# Reading the interface between a minibinder and an archaeal cupin

The starting design is a 78-residue minibinder that rests its first and third helices against the loops and strands of an archaeal cupin domain-containing protein.

Target sequence: MKIFRYQEATEFEPIAGVRRRMLACGEKAQIVEYFLPKGTIFPLHMHPHEQTGFVERGVLRVSIGGQEYILGAGDGYYIPPNVEHSTTALEDCINVDVFSPPRDEYKDR

Starting binder sequence: HSEEEEEEERLRYILRRWIEAALINEGESISEEEMQELIDELVDMAKERYGDNPVAFLIEDGMEEVFEYVAEKLRERN

The predicted pose of the binder on its target:
């Protein structure tokens, strides 16, 4: 696979309020877009996939490993494997995450 | 003090955070009594599914199930 068109990406709502789109996926890395309306919480969770990302739009409160941060457009983050994290949209937010390895469950939902 | 008791405390803590997020994302609220009932029900479900390792429920698929369970319970109130 080489080109992923945004308008062809399936939008999925894994939990109430959170919208997700897989934007691209390779053998070792996967790019995923999240949209969270203001006030939406993606609660505390963890996974073995390392995650890097950034806020494209809005203001996002993140908790990573028990530390809280307020991030705005352009700010990036790194979440090591199996570190607990959560996010709360303080404004309508778009954030983009890269997972390594790819999350297989995201490839068709 | 037991390892089993500590694991159940962790399970209940995370489940509470998941239920709270689900309620906030739905724009709803419940009583503390209802909260404890939901937590007890989900703990029982985790134990039934995963036996001696109920914290295995604390994966993203489990989180999706909890959100759906809360939404279903909210619909049943009508």
């Amino acid at each position: 696979m080489k080109i992923f068109r945004y308008q062809e990406a399936t939008e999925f709502e894994p939990i109430a309020g959170v919208r997700r789109r897989m934007l691209a996926c390779g053998e070792k890395a996967q790019i995923v877009e999240y949209f969270l309306p203001k006030g939406t919480i993606f609660p505390l969770h963890m996974h073995p996939h390392e995650q890097t990302g950034f806020v494209e739009r809005g203001v996002l409160r993140v908790s990573i490993g028990g530390q809280e941060y307020i991030l705005g457009a352009g700010d990036g983050y790194y979440i090591p494997p199996n570190v607990e994290h959560s996010t709360t949209a303080l404004e309508d937010c778009i954030n983009v995450d890269v997972f390594s390895p790819p999350r297989d469950e995201y490839k068709d939902r | 003090h037991s390892e089993e008791e500590e694991e159940e405390e962790r399970l209940r803590y995370i489940l509470r955070r998941w239920i709270e997020a689900a309620l906030i994302n739905e724009g709803e609220s419940i009583s503390e009594e209802e909260m404890q009932e939901l937590i007890d029900e989900l703990v029982d479900m985790a134990k039934e599914r995963y036996g001696d390792n109920p914290v295995a429920f604390l994966i993203e698929d489990g989180m999706e199930e909890v959100f759906e369970y809360v939404a279903e319970k909210l619909r049943e109130r009508n």

From helix 1, Trp18, Ala21, Ile24 and Asn25 meet the target around Ile41 and Pro43. From helix 3, Met63 and Phe67 cover the target's Ile15 and Pro43, while Glu60, Asp61 and Glu64 pair with target arginines.

Every structure and outcome described here is a computational prediction rather than a measurement. Each step mutates the binder and compares the result with the reference, the best design up to that point.

## Step 1

Q: What does serine in place of Ile59, in a binder loop, do?

A: Predicted binding is improved, and Ser59 enters the reference. Neither residue makes lasting contact with the target, so the contacts do not explain the gain.

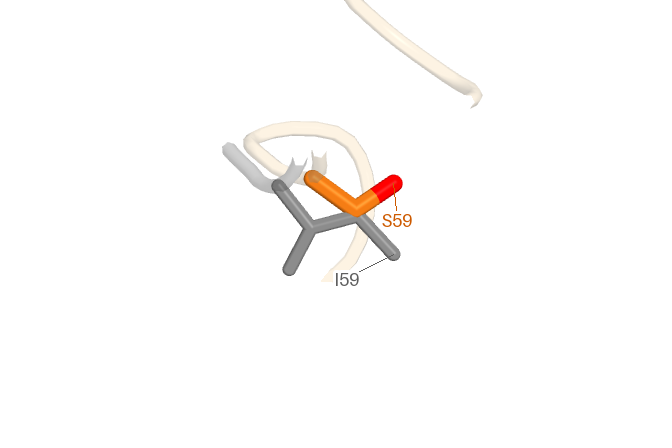
Serine replacing Ile59, with no target residue near enough to draw; close-ups show old side chains in gray, new ones in orange and target residues in blue. In every panel, a dashed line is a polar contact in that particular model; some don't hold up in repeat predictions, and the text doesn't count them.

## Step 2

Q: How does histidine in place of Arg10, on helix 1, fare?

A: It is predicted to be neutral, and Arg10 stays. A salt bridge to the target's Glu84 becomes a hydrogen bond, suggesting that this partner does not require a full positive charge.

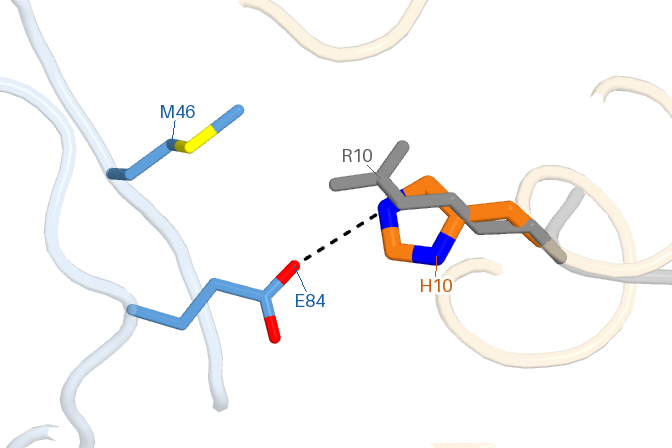
Histidine replacing Arg10, beside the target's Met46 and Glu84.

## Step 3

Q: What follows from threonine in place of Ala21 together with leucine in place of Glu64?

A: The pair is strongly disfavored by the calculation and is dropped. In the reference, Ala21 nestles against the target's Ile41 and Pro43, while Glu64 touches Pro14 and pairs with Arg109. The variant cannot be placed reliably, and this step cannot apportion the loss between the mutations.

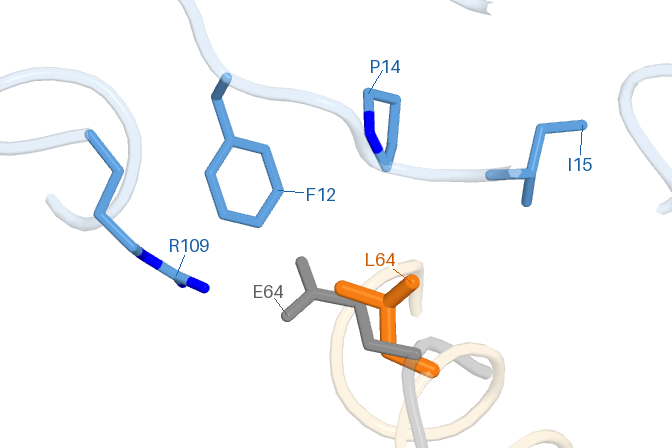
Leucine replacing Glu64, near the target's Phe12, Pro14, Ile15 and Arg109.

## Step 4

Q: What about valine in place of Ala21, on its own?

A: The design is far less likely to bind, by the model, so Ala21 remains. Again no dependable binding arrangement emerges. Valine, like threonine, branches right next to the backbone, and the space against the target's Ile41 and Pro43 probably fits little more than alanine's methyl group.

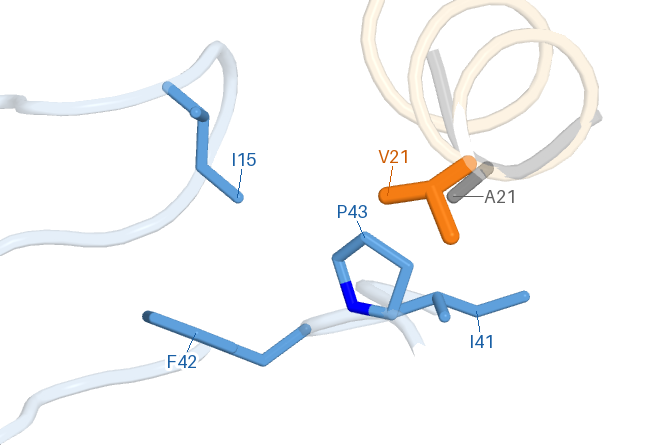
Valine replacing Ala21, overlaid on the reference's pose near the target's Ile15, Ile41, Phe42 and Pro43.

## Step 5

Q: How does the model respond to glutamine in place of Asn25, on helix 1?

A: The modelled interaction gets weaker, and Asn25 is kept. Asparagine hydrogen-bonds to the target backbone at Ala16 and Ile41. Glutamine still touches Ala16 and finds a hydrogen bond to Thr40, but loses those backbone bonds. Its extra carbon likely carries the amide out of position.

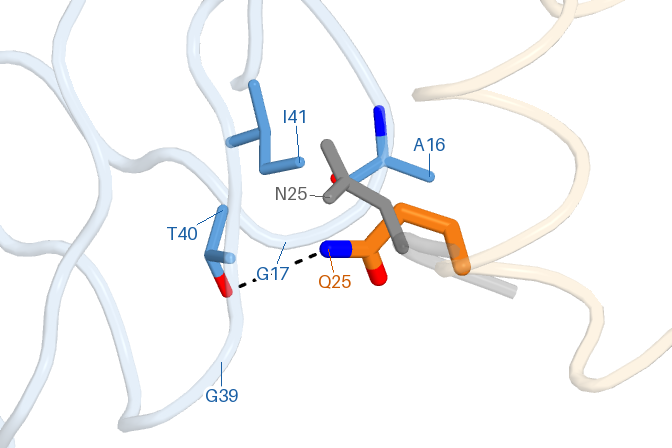
Glutamine replacing Asn25, among the target's Ala16, Gly39, Thr40 and Ile41.

## Step 6

Q: What is the effect of methionine in place of Arg17, on helix 1?

A: The calculation favors it, and Met17 joins the reference. Arginine only grazes the target's Pro43, whereas methionine settles against Leu44, plausibly a good match of nonpolar surfaces. The gain comes even though binder Ile14 loses contact with Leu44 and binder Glu60 loses a salt bridge to the target's Arg20.

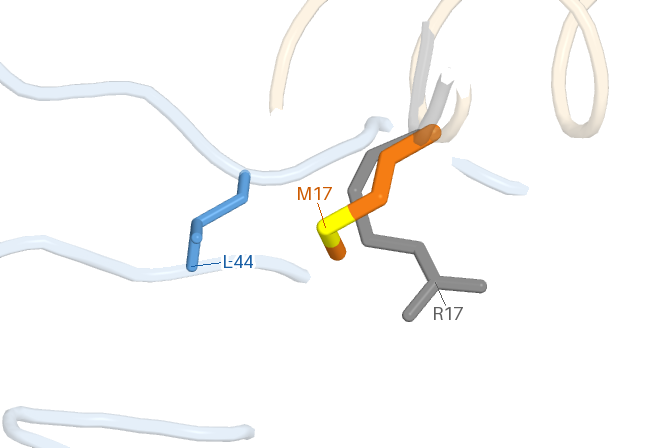
Methionine replacing Arg17, beside the target's Leu44.

## Step 7

Q: What comes of tyrosine in place of Arg10 along with glutamine in place of Glu26, both on helix 1?

A: The modelled interaction gets stronger, and both mutations are carried forward. Tyr10 trades the salt bridge with the target's Glu84 for a hydrogen bond and close packing there. Gln26 touches the target's Ala16, as glutamate did. Elsewhere, binder Ile14 regains Leu44 and binder Phe67 reaches Ala16. Neither mutation can be credited separately.

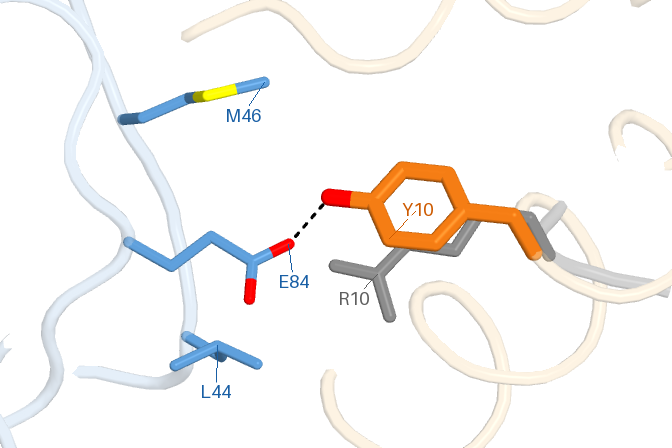
Tyrosine replacing Arg10, near the target's Leu44, Met46 and Glu84.

## Step 8

Q: Does threonine in place of Ile14, on helix 1, change the prediction?

A: Predicted binding is reduced, so Ile14 stays. Isoleucine lies against the target's Leu44, which the smaller, more polar threonine hardly reaches. The loss probably reflects poorer cover of that hydrophobic side chain.

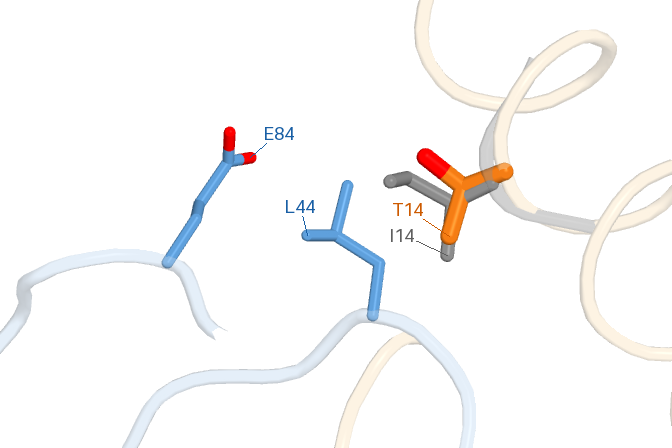
Threonine replacing Ile14, near the target's Leu44 and Glu84.

## Step 9

Q: How does leucine in place of Gln26 compare?

A: Predicted binding is essentially unchanged, and the reference keeps Gln26. Both side chains rest against the target's Ala16, so extra hydrophobicity seems to add nothing here.

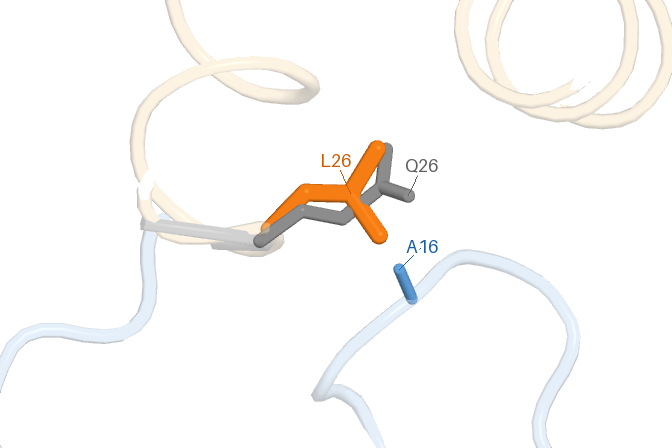
Leucine replacing Gln26, beside the target's Ala16.

## Step 10

Q: What does valine in place of Ala21 do in the current reference?

A: It is predicted to be strongly deleterious and is set aside. Valine does contact the target's Ile41 and Pro43, but binder Asn25 loses its packing with Ala16 and Thr40, and binder Phe67 leaves Ala16. A new contact from binder Glu64 to the target's Phe12 does not compensate. The added bulk appears to nudge neighboring residues out of place.

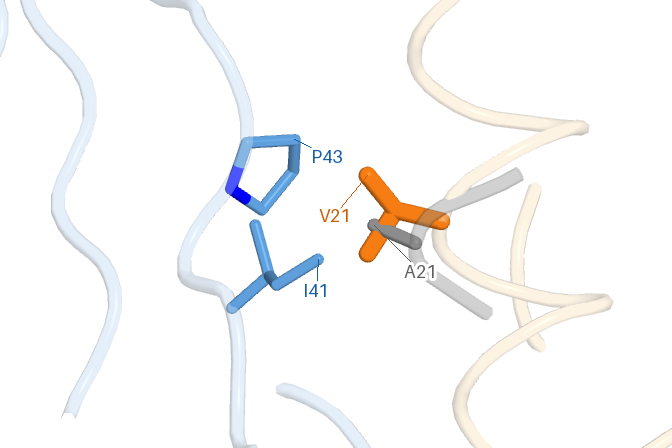
Valine replacing Ala21, beside the target's Ile41 and Pro43.

## Step 11

Q: What happens with glutamine in place of Asp61, on helix 3?

A: The calculation shows no real preference, and Asp61 remains. The salt bridge to the target's Arg109 disappears with nothing lasting to replace it. That bridge seems dispensable, perhaps because binder Glu64 also pairs with Arg109.

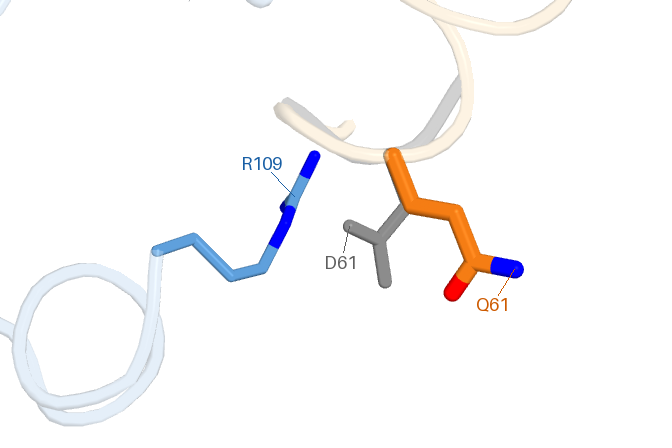
Glutamine replacing Asp61, near the target's Arg109.

## Step 12

Q: How is tyrosine in place of Glu64, on helix 3, received?

A: The design is less likely to bind, by the model, and Glu64 is retained. Tyrosine lies against the target's Pro14 and Ile15 but cannot form glutamate's salt bridge to Arg109. Binder Asp61 also loses Arg109, binder Glu60 its hydrogen bond to Tyr106, and binder Met63 its contact with Ile15. Lost charge pairing and crowding by the ring may both contribute.

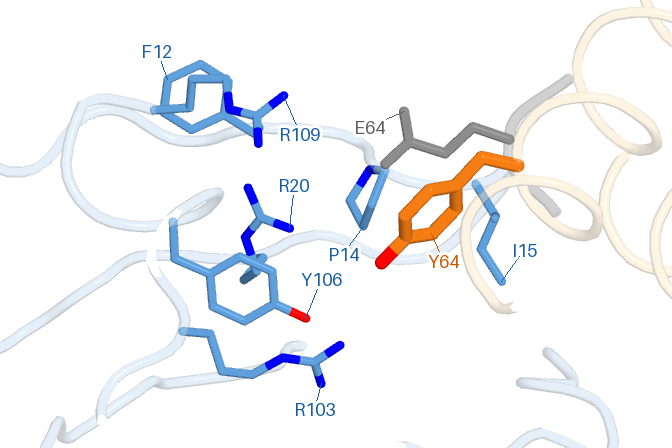
Tyrosine replacing Glu64, near the target's Pro14, Ile15, Tyr106 and Arg109.

## Step 13

Q: What results from isoleucine in place of Phe67, on helix 3?

A: The modelled interaction gets much weaker, so Phe67 stays. Its ring spans the target's Ile15, Ala16 and Pro43, while isoleucine reaches only Ile15. Binder Met63 also loses the target's His45, though binder Glu64 gains Phe12. A broad, flat side chain apparently suits this nonpolar patch.

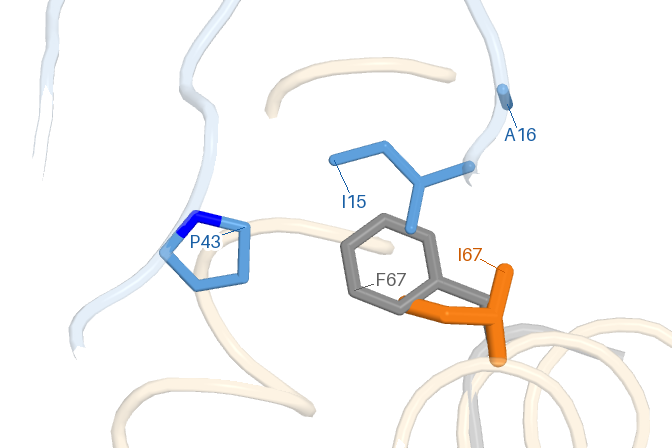
Isoleucine replacing Phe67, near the target's Ile15, Ala16 and Pro43.

## Step 14

Q: What about asparagine in place of Glu60 combined with alanine in place of Phe67?

A: Predicted binding is reduced, and neither mutation is kept. Glu60 forms a salt bridge with the target's Arg103 and both touches and hydrogen-bonds to Tyr106; asparagine offers only a hydrogen bond to Arg103. Ala67 retains just the target's Ile15, and binder Glu64 gains Phe12. Either mutation could contribute. The drop is milder than with Ile67, so side-chain size alone cannot explain both results.

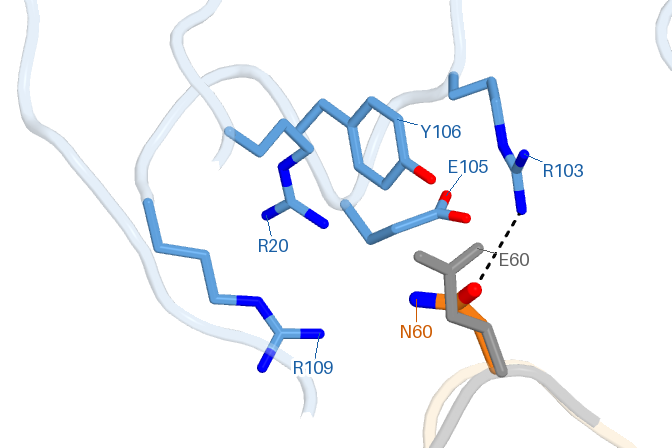
Asparagine replacing Glu60, near the target's Arg103, Glu105 and Tyr106.

## Step 15

Q: How does phenylalanine in place of Gln26 fare?

A: It is disfavored by the calculation, leaving Gln26 in the reference. The ring still touches the target's Ala16, but binder Phe67 no longer does, while binder Glu64 gains Phe12. Since leucine is tolerated, the likely problem is bulk rather than hydrophobicity.

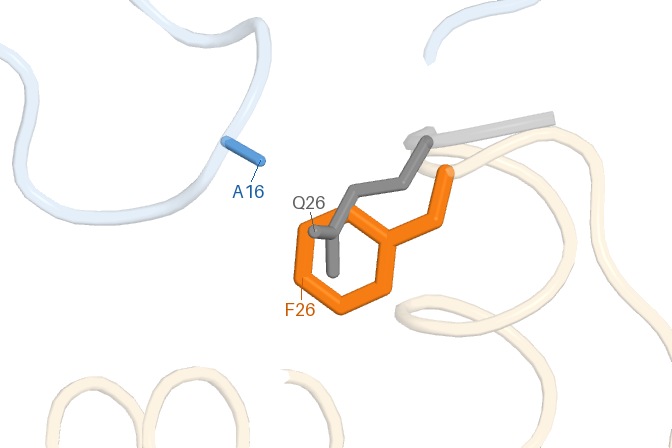
Phenylalanine replacing Gln26, beside the target's Ala16.

## Step 16

Q: What does methionine in place of Asn25 do?

A: It is predicted to be deleterious and is discarded. Methionine lies along the target's Thr40 and Ile41 but has no amide for the backbone hydrogen bonds. Binder Ala21 loses Pro43 and binder Gln26 loses Ala16. Binder Tyr10 gains the target's Met46, and binder Glu60 gains Phe42 while moving away from Glu105, but these shifts evidently fall short of compensating.

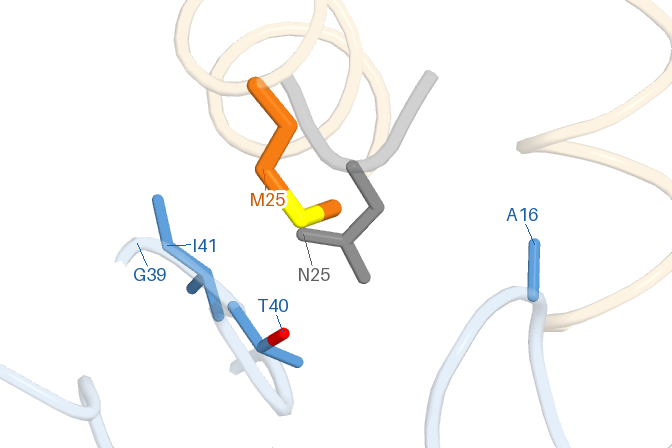
Methionine replacing Asn25, among the target's Ala16, Gly39, Thr40 and Ile41.

## Step 17

Q: What is the outcome with glutamine in place of Glu60?

A: The mutation is predicted to be neutral, and Glu60 stays. Glutamine only brushes the target's Pro14, Arg103, Glu105 and Tyr106, giving up the salt bridge and hydrogen bond. Removing the charge may also relieve repulsion from the target's Glu105, offsetting those losses.

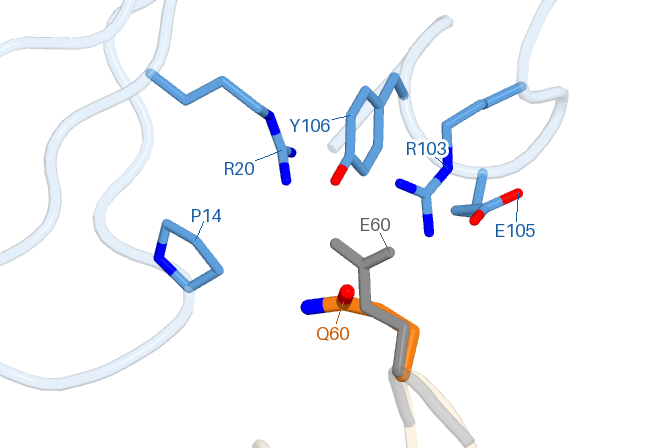
Glutamine replacing Glu60, near the target's Pro14, Arg103, Glu105 and Tyr106.

## Step 18

Q: What follows from leucine in place of Asn25?

A: Predicted binding falls sharply, and Asn25 is retained. The model finds no trustworthy placement for this variant. Leucine resembles asparagine in shape, but its side chain cannot hydrogen-bond to the target backbone at Ala16 and Ile41. Together with glutamine and methionine, this suggests that both polarity and reach matter.

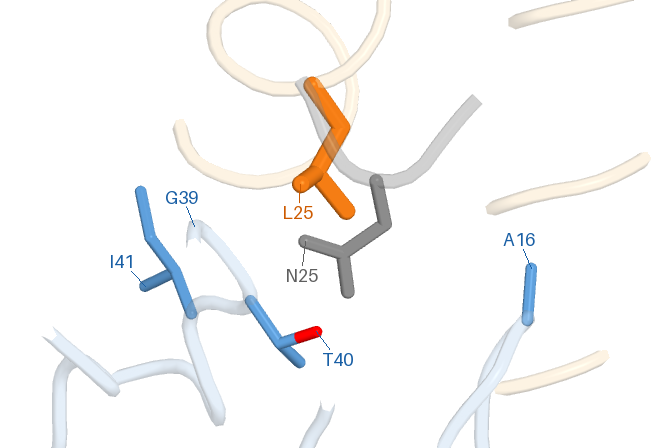
Leucine replacing Asn25, near the target's Ala16, Gly39, Thr40 and Ile41.

## Step 19

Q: How does isoleucine in place of Met63, on helix 3, compare?

A: The modelled interaction gets weaker, so Met63 remains. Methionine touches the target's Ile15, Phe42, Pro43 and His45, whereas isoleucine keeps only Pro43 and His45. The longer, flexible chain probably reaches surfaces that a short, branched one cannot.

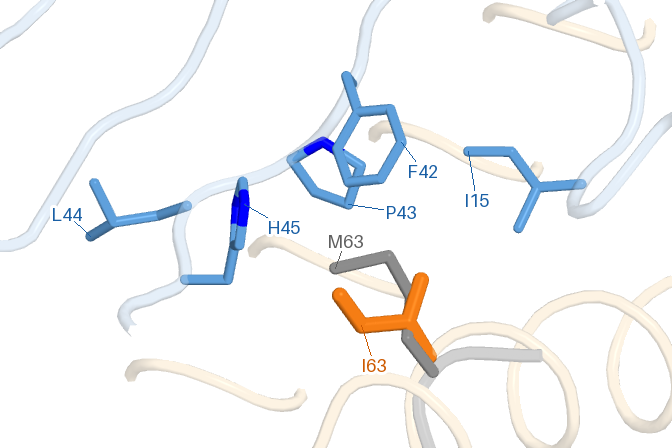
Isoleucine replacing Met63, among the target's Ile15, Phe42, Pro43 and His45.

## The resulting design

The best design is the reference from step 7, carrying Tyr10, Met17, Gln26 and Ser59. Its predicted binding is far better than the starting design's, and its interface is modelled with confidence.

Final binder sequence: HSEEEEEEEYLRYILRMWIEAALINQGESISEEEMQELIDELVDMAKERYGDNPVAFLSEDGMEEVFEYVAEKLRERN

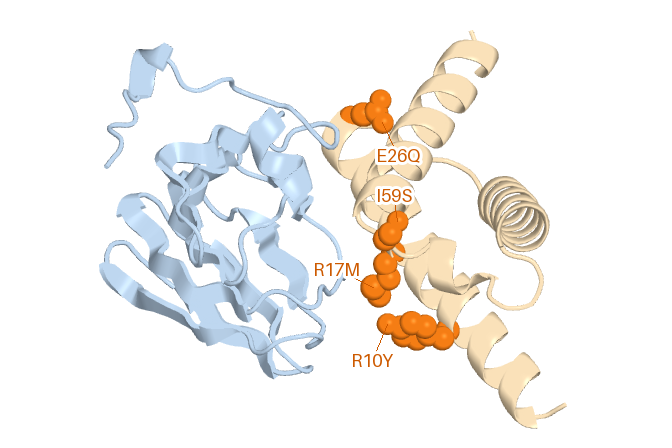
The final complex, with the target in pale blue, the binder in pale orange and side chains that differ from the start as orange spheres.

## What this target wants from a binder

The predictions favor close nonpolar cover of the target's Ile15 and its Ile41–Leu44 stretch. On binder helix 3, that means a long, flexible Met63 and an aromatic Phe67. On helix 1, it means a small Ala21, with hydrophobic Ile14 and Met17 against the target's Leu44. Binder Trp18 and Ile24 also contact this stretch, but are untested.

Among polar contacts, the model favors Asn25 for its hydrogen bonds to the target backbone, and Glu64 facing the target's Arg109. Binder positions 10, 60 and 61 can each give up a salt bridge at little predicted cost. Tyr10 and Gln26 are favored as a pair, and Ser59 is favored for reasons the contacts do not reveal.

The predictions argue against branched side chains at binder position 21, longer or nonpolar ones at 25, bulky rings at 26 or 64, and shorter replacements at 14, 63 or 67.